Engineer: A tyrosine sits in a short loop among the helices of this site, on a DUF2268 domain-containing protein from Sphingomonadales. The starting design is a 66-residue minibinder with two helices.

Target sequence: MDQIVADPQMLAKTASFLNSIGLEAAPASGAAGFLSAVQIHDGTLRYDPARALPSDLLHEAAHLAILPERFRKLASDDLEPLFLHMCEEAARHVEEDPDRANDHFVRSVLQAGECEATAWAFAAGRAARLPDTVIITDDQYEGEGADIRRGLALGAYLGINGLVASGMCESVRSYPSLCRWLQQ

Starting binder: NRERLERQIKALKFRIKVFEKQYEEMIERLKKRNNEEAVEFVVKQYEKHMEYIEKFARRVERRAND

Predicted structure:
């Protein structure tokens, strides 16, 4: 079965939306990340216009969007070291004053994971007026894309709760409408 | 370096507890609405994401013990 081929019009529509909310997304021939033709570089996105899928661009954009603002510009390539650094800062924050455990900063760090990125990407794709199957392909997420789309549509996906807890979505009921596109 | 890794482990364990609490609250809400289909989706997604977080935490924990 052939791979889904990049759709230049849908990709341009995706990039246009991302730029409109303050996430720089620029074409770059040969751009590549771990599993896709999208690279995170200094808090911005570079994508290979011949290979990138809108779903991949949205997914990588989501990881940037949900990072606290002061860490976003440090994001390049593999985000694991940055995530560990953010967790350390959150832990230190609480150690200095236990009353800070529910501060927005701490919640933002703890809720900047894979499931929150997935929920953000779906909301963004909907706001960009892309078809649901373009936003999350069936093959994505180890072949579970269709199930994930259904969970998101039902409001039964943990990433939605994470967006609410971090202040990017007002309530589970209001999802996929976000009140903030880029985490503070 | 060892102290930094230990703080990271503590933060990751705290994140696991927060995630677990969110899961329990979502399941309780969905059960009150008798939405068995949604409960099934949430259980499946929780197990997948918890496995990832726990593997990541164990990897960091092993480094702290070296």
């Amino acid at each position: 079965m052939d791979q889904i081929v990049a759709d230049p019009q849908m990709l341009a529509k995706t990039a246009s939306f991302l730029n409109s909310i303050g996430l720089e997304a620029a074409p770059a021939s040969g751009a590549a990340g771990f599993l896709s033709a999208v690279q995170i570089h200094d808090g911005t996105l570079r994508y290979d216009p011949a290979r990138a899928l809108p779903s991949d661009l949205l997914h990588e954009a989501a990881h940037l969007a949900i990072l606290p603002e002061r860490f976003r510009k440090l994001a390049s390539d593999d985000l694991e070291p940055l995530f560990l650094h953010m967790c350390e800062e959150a832990a230190r924050h609480v150690e200095e004053d236990p009353d800070r455990a529910n501060d927005h900063f701490v919640r933002s760090v703890l809720q900047a994971g894979e499931c929150e990125a997935t929920a953000w990407a779906f909301a963004a794709g909907r706001a960009a007026r892309l078809p649901d199957t373009v936003i999350i392909t069936d093959d994505q997420y180890e072949g579970e894309g269709a199930d994930i789309r259904r969970g998101l549509a039902l409001g039964a996906y943990l990433g939605i709760n994470g967006l609410v807890a971090s202040g990017m979505c007002e309530s589970v009921r209001s999802y996929p409408s976000l009140c903030r596109w880029l985490q503070q | 370096n060892r102290e930094r890794l230990e703080r990271q482990i503590k933060a990751l364990k705290f994140r696991i507890k927060v995630f677990e609490k969110q899961y329990e609250e979502m399941i309780e809400r969905l059960k009150k609405r008798n939405n068995e289909e949604a409960v099934e989706f949430v259980v499946k997604q929780y197990e997948k994401h918890m496995e990832y977080i726990e593997k990541f935490a164990r990897r960091v924990e092993r480094r702290a013990n070296d």

Every swap is in the binder, and residue numbers above 66 belong to the target. What kind of evidence do we have?

Analyst: Structures and binding outcomes alike are computer predictions, and none is measured. Each variant is compared with the working design, the best so far. Initially that is the starting binder, which the model cannot place on the target with confidence.

Engineer: What do L12->T and E37->A do?

Analyst: The variant is predicted to bind worse. It trades a leucine in the first helix for a smaller polar residue and removes an acid from the second. Neither design docks convincingly, so contacts offer no explanation.

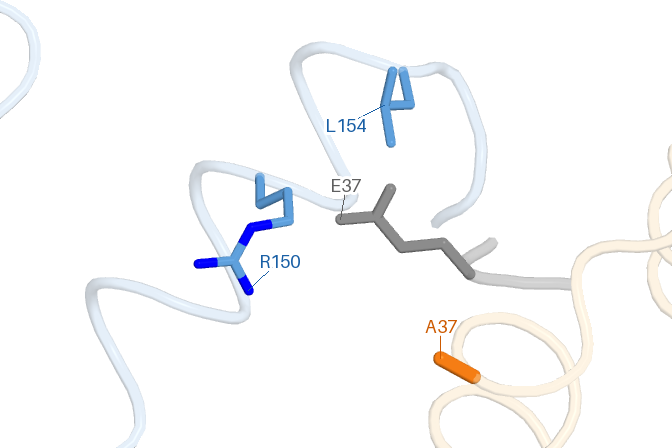
E37->A near target R150 and L154, with the old side chain gray, the new one orange and target residues blue, as in all close-ups. Throughout, dashed lines are the polar contacts of just the one model drawn; some don't hold up in repeat predictions, and the text doesn't count them.

Engineer: And R7->V with Y46->V?

Analyst: Predicted affinity is lower. A long cation in the first helix and an aromatic ring in the second both become short valines, which could cost reach, though the placement stays uncertain.

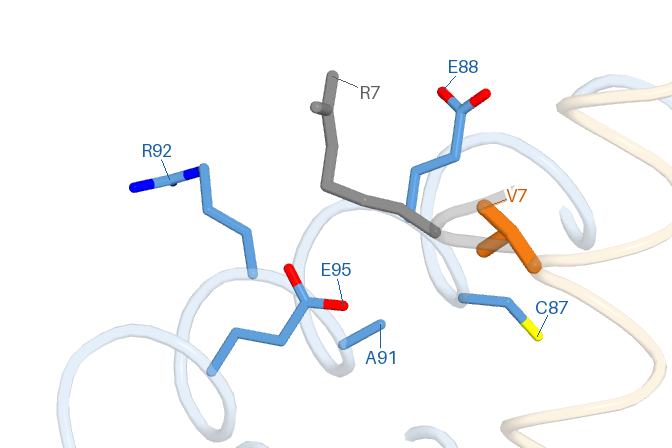
R7->V beside target C87, E88, A91, R92 and E95.

Engineer: How about K10->E, F14->A and F56->D?

Analyst: That combination ranks worse. It strips a phenylalanine from each helix and makes the binder more acidic. Losing hydrophobic surface may matter, but there is no dependable complex to check.

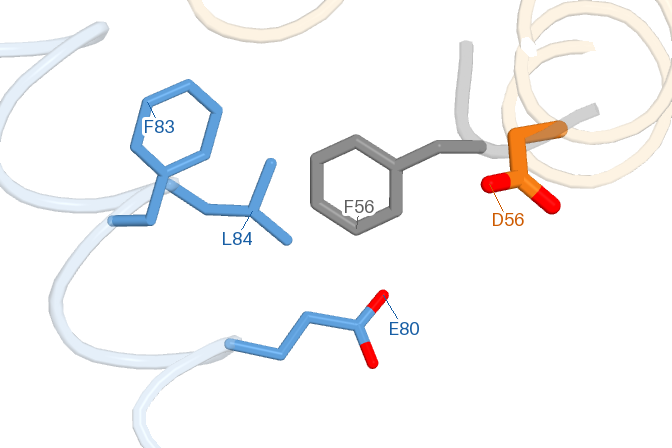
F56->D with target E80, F83 and L84.

Engineer: What happens with A11->P and Y23->W?

Analyst: The predicted effect is negative. Both lie in the first helix, where proline would break the backbone hydrogen bonding and tryptophan would need extra room. Those are general concerns, as the docking remains unresolved.

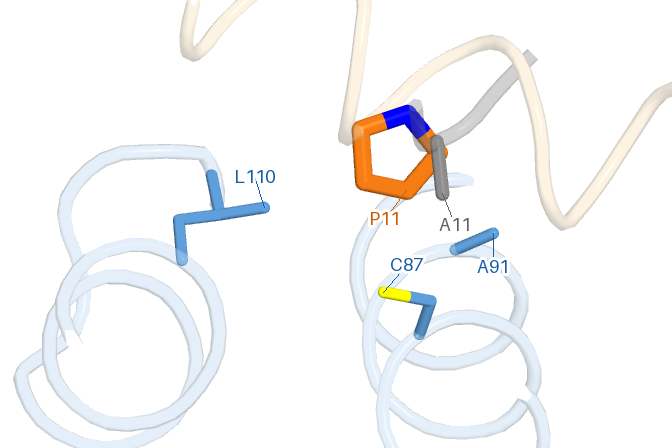
A11->P near target C87, A91 and L110.

Engineer: What about F19->L, H49->R and R59->L?

Analyst: They come out behind in the prediction. The first helix loses a ring, while the second loses an imidazole and has its positive charge relocated. No reliable interface emerges to show which matters.

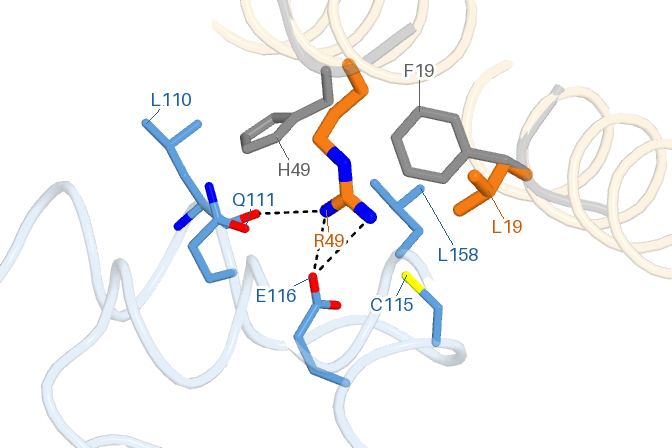
H49->R and F19->L, with the old binder overlaid on the new pose, near target L110, Q111, C115, E116 and L158.

Engineer: And L12->M with M26->I?

Analyst: This pair is predicted to bind worse. Both first-helix positions stay hydrophobic while changing shape and flexibility. The model still finds no trustworthy placement, so the cause is unclear.

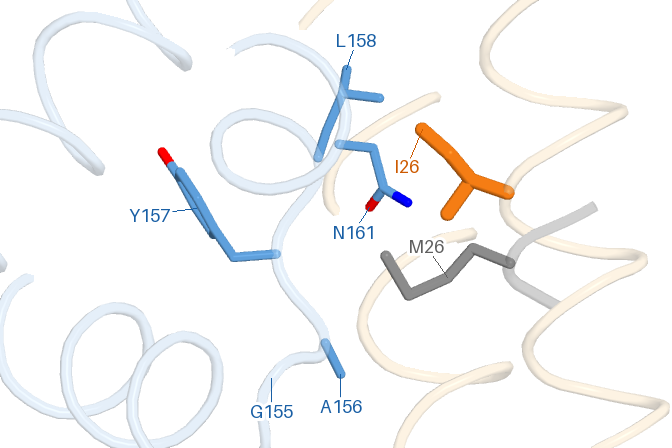
M26->I beside target G155, A156, Y157, L158 and N161.

Engineer: How do Q22->H and M26->V fare?

Analyst: They rank worse, again without a settled binding mode. In the first helix an amide becomes a ring and methionine becomes a stiffer, branched residue. Both variants with branching at 26 fall behind, but each includes another swap.

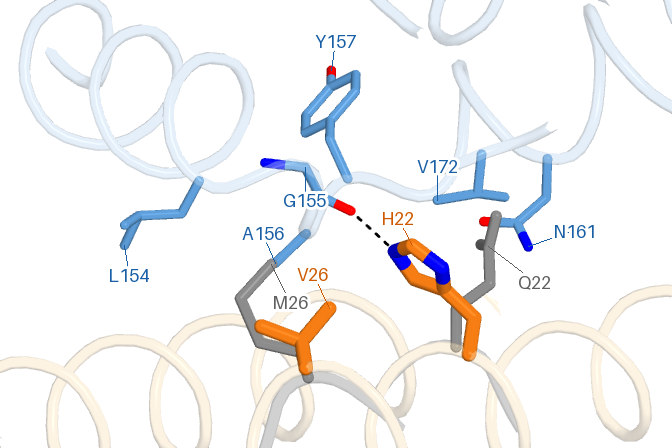
Q22->H and M26->V, with the old binder overlaid on the new pose, near target L154, G155, A156, Y157, N161 and V172.

Engineer: What comes of A11->S and Q45->E?

Analyst: Predicted affinity is lower. The first helix gains a hydroxyl and the second a negative charge, both costly to bury without partners. Whether either is buried here is unknown.

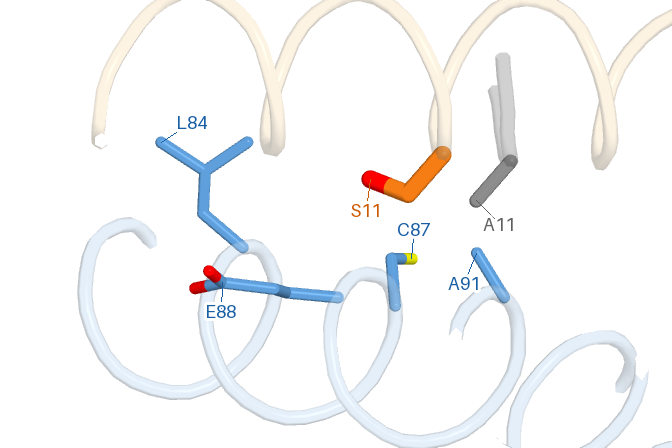
A11->S among target L84, C87, E88 and A91.

Engineer: And R4->E with V60->E?

Analyst: The variant falls behind in the prediction. It adds an acid near each end of the binder, which might repel acidic patches on the target, but the pose is too doubtful to say.

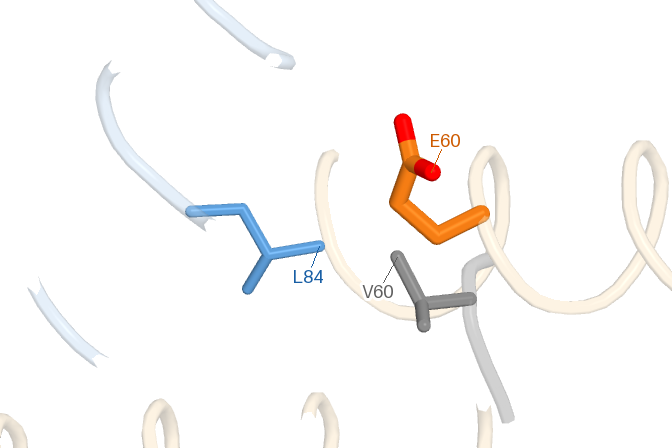
V60->E near target L84, with the old binder overlaid on the new pose.

Engineer: What about R4->H and K48->V?

Analyst: Their predicted effect is negative. Each helix gives up a long, positively charged side chain. With the binder's position still undetermined, I cannot point to a lost contact.

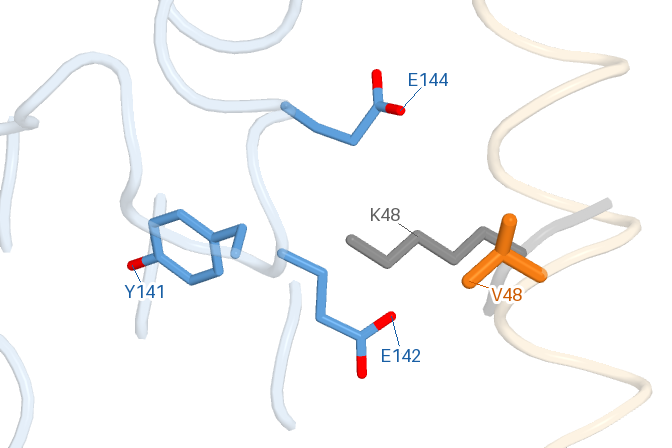
K48->V near target Y141, E142 and E144.

Engineer: How about E37->R, K44->E and R59->I?

Analyst: That variant ranks worse. Two charges in the second helix are reversed and another is removed, with no credible interface to explain the result. The starting binder remains the working design.

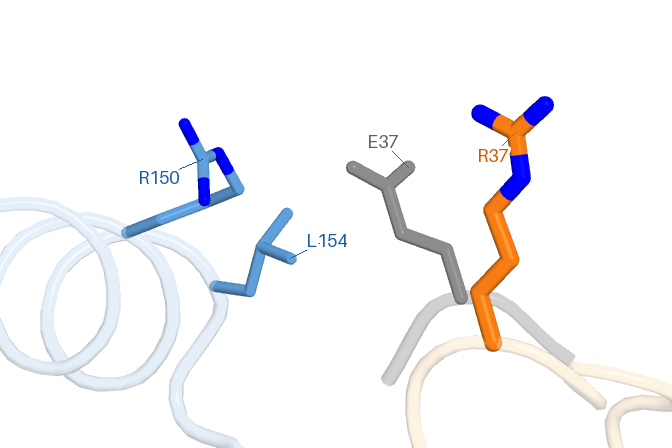
E37->R beside target R150 and L154.

Engineer: What do R4->V and Q45->N do?

Analyst: The variant is predicted to bind far better and becomes the working design. The model now places it confidently. Binder V4, early in the first helix, rests against target E88. Binder N45, in the second, lies against the loop tyrosine, Y157, and against L158, hydrogen bonding to that leucine's backbone.

Asparagine is one carbon shorter than glutamine, which may put its amide at a suitable distance from the loop. Valine offers a compact contact in place of a long charged chain. Neither swap appears alone, so the credit cannot be divided.

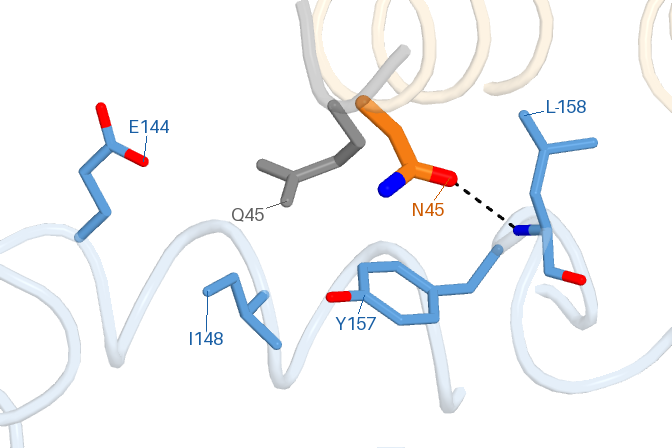
Q45->N with target E144, I148, Y157 and L158.

Engineer: From there, what about M26->R, E37->F and N45->L?

Analyst: Predicted affinity is far lower, and the defined pose disappears. In the working design, binder M26 touches target L158, binder E37 forms a salt bridge with R150 and contacts L154, and N45 bonds to the loop backbone. Phenylalanine cannot make that salt bridge, leucine's side chain cannot hydrogen bond, and arginine brings charge to a hydrophobic contact. Any of these could be responsible.

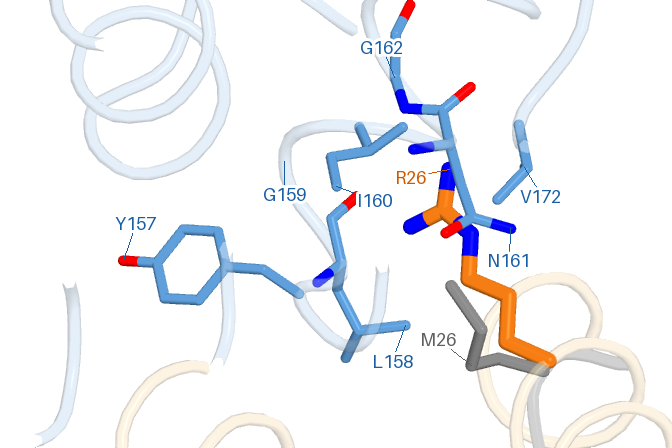
M26->R, with the variant overlaid on the earlier pose, near target Y157, L158, N161 and V172.

Engineer: And R7->Q with F56->E?

Analyst: They rank far worse, leaving no reliable placement. Binder R7 lies along target E88, A91, R92 and E95, forming a salt bridge with E95 despite the like charge of R92 nearby. Neutral glutamine cannot keep that pairing. Binder F56 covers target E80, F83 and L84, so glutamate would put an acid beside another acid and two hydrophobic residues. Both losses are plausible causes.

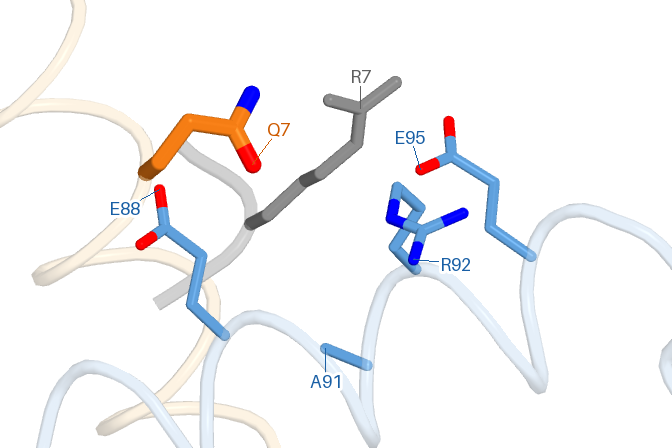
R7->Q beside target E88, A91, R92 and E95.

Engineer: What happens with Q8->W and Y46->F?

Analyst: The variant comes out far behind in the prediction and no longer docks clearly. Binder Q8 fits against target L84 and E88, hydrogen bonding to the backbone of L84, and tryptophan may be too bulky there. Binder Y46 contacts target L158. Phenylalanine keeps its ring, which makes position 8 the likelier problem, although the hydroxyl could matter too.

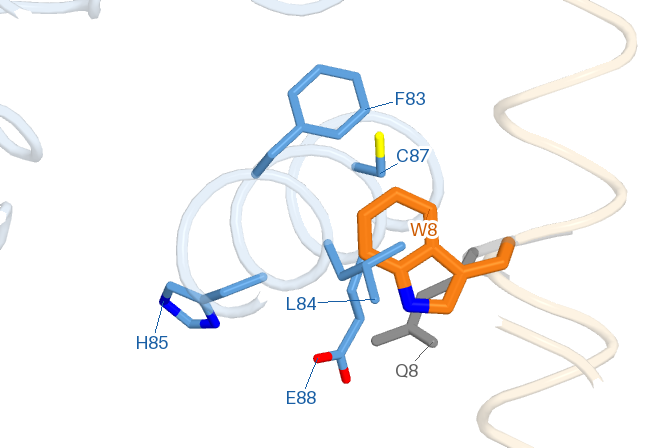
Q8->W, with the variant overlaid on the earlier pose, near target F83, L84, H85, C87 and E88.

Engineer: How do A11->F, F41->L and V42->A fare?

Analyst: The predicted effect is positive, and this becomes the working design. Binder A11 touches only target C87, whereas F11 also reaches A90, A91, V106, V109 and L110, apparently filling a hydrophobic pocket. The second helix gives up some contact: L41 keeps target D147, R150 and G151 but loses L154, and A42 keeps A156 but loses L158.

Elsewhere, binder R7 gains a salt bridge with target E88, and binder M26 reaches A156 and Y157. Binder F14 leaves target A101 and V106, and binder F19 leaves C115. The pocket is an appealing explanation, but the smaller side chains may also help the binder settle.

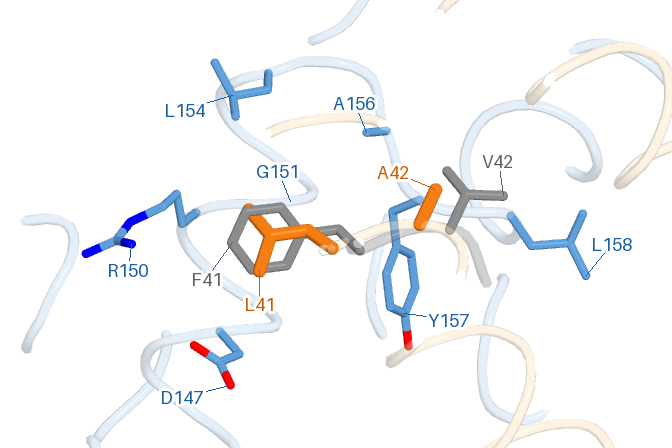
F41->L and V42->A with target D147, R150, G151, L154, A156, Y157 and L158.

Engineer: And E6->R, Q22->H and H49->T?

Analyst: Predicted affinity is about the same, so the working design stays. Binder E6 has no consistent partner, while R6 forms a salt bridge with target E95. H22 preserves glutamine's hydrogen bond to target Q111 and its contact with N161. Position 49 exchanges target C115 for L158. Binder F19 regains C115, and binder R33 and N45 gain hydrogen bonds to the backbone of target L154 and L158, respectively. The contacts do not explain why these additions bring no net gain.

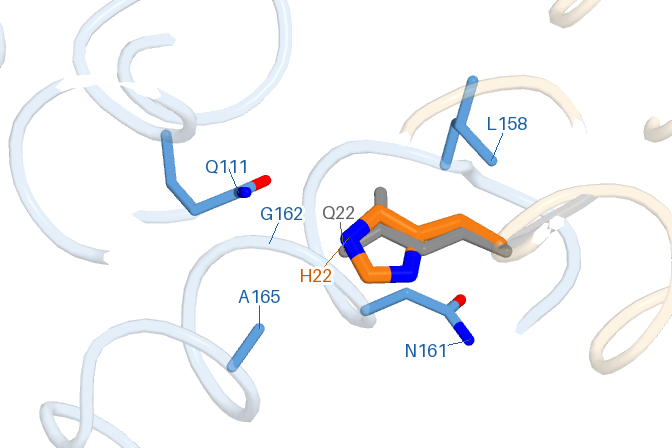
Q22->H near target Q111, L158, N161, G162 and A165.

Engineer: Which design is best overall?

Analyst: The one carrying R4->V, A11->F, F41->L, V42->A and Q45->N. It has a confidently modelled interface and is predicted to bind far better than the start.

Final binder: NREVLERQIKFLKFRIKVFEKQYEEMIERLKKRNNEEAVELAVKNYEKHMEYIEKFARRVERRAND

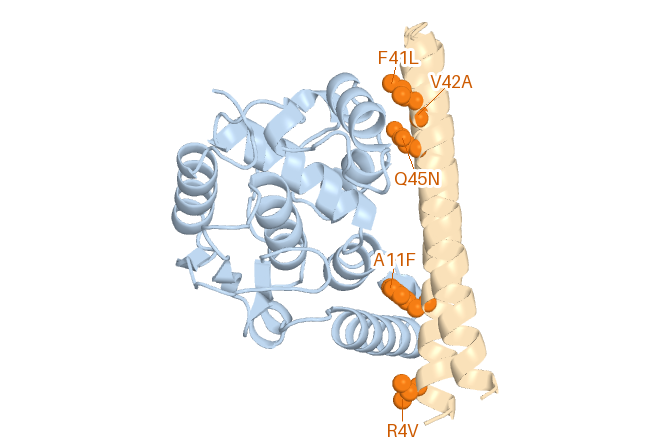
The final complex, with the target pale blue, the binder pale orange and side chains that differ from the start as orange spheres.

Engineer: What does this target want from a binder?

Analyst: The predictions favor hydrophobic contacts edged with complementary charges, though the swaps always come in groups, so individual roles are inferred. On the helical side of the site, that means a large aromatic at binder 11 for the pocket around target C87 and V109, and another at 56 over F83 and L84. Binder Q8, R15 and Q22 supply hydrogen bonds to target L84, L110 and Q111.

At the loop, the predictions favor a small amide at binder 45, finally modelled against target I148 and Y157, with M26 and Y46 against L158. Leucine at 41 and alanine at 42 suffice nearby, as does a compact valine at 4 against target E88. Around the rim, binder R7 pairs with target E88 and E95, E37 with R150, K44 with E144 and D147, K48 with E144, and R59 and R63 with E80.

They disfavor variants that put an acid at 56, bulk at 8 or proline at 11, replace M26, or remove the charges at 7 and 37. An extra salt bridge is no guarantee of higher predicted affinity.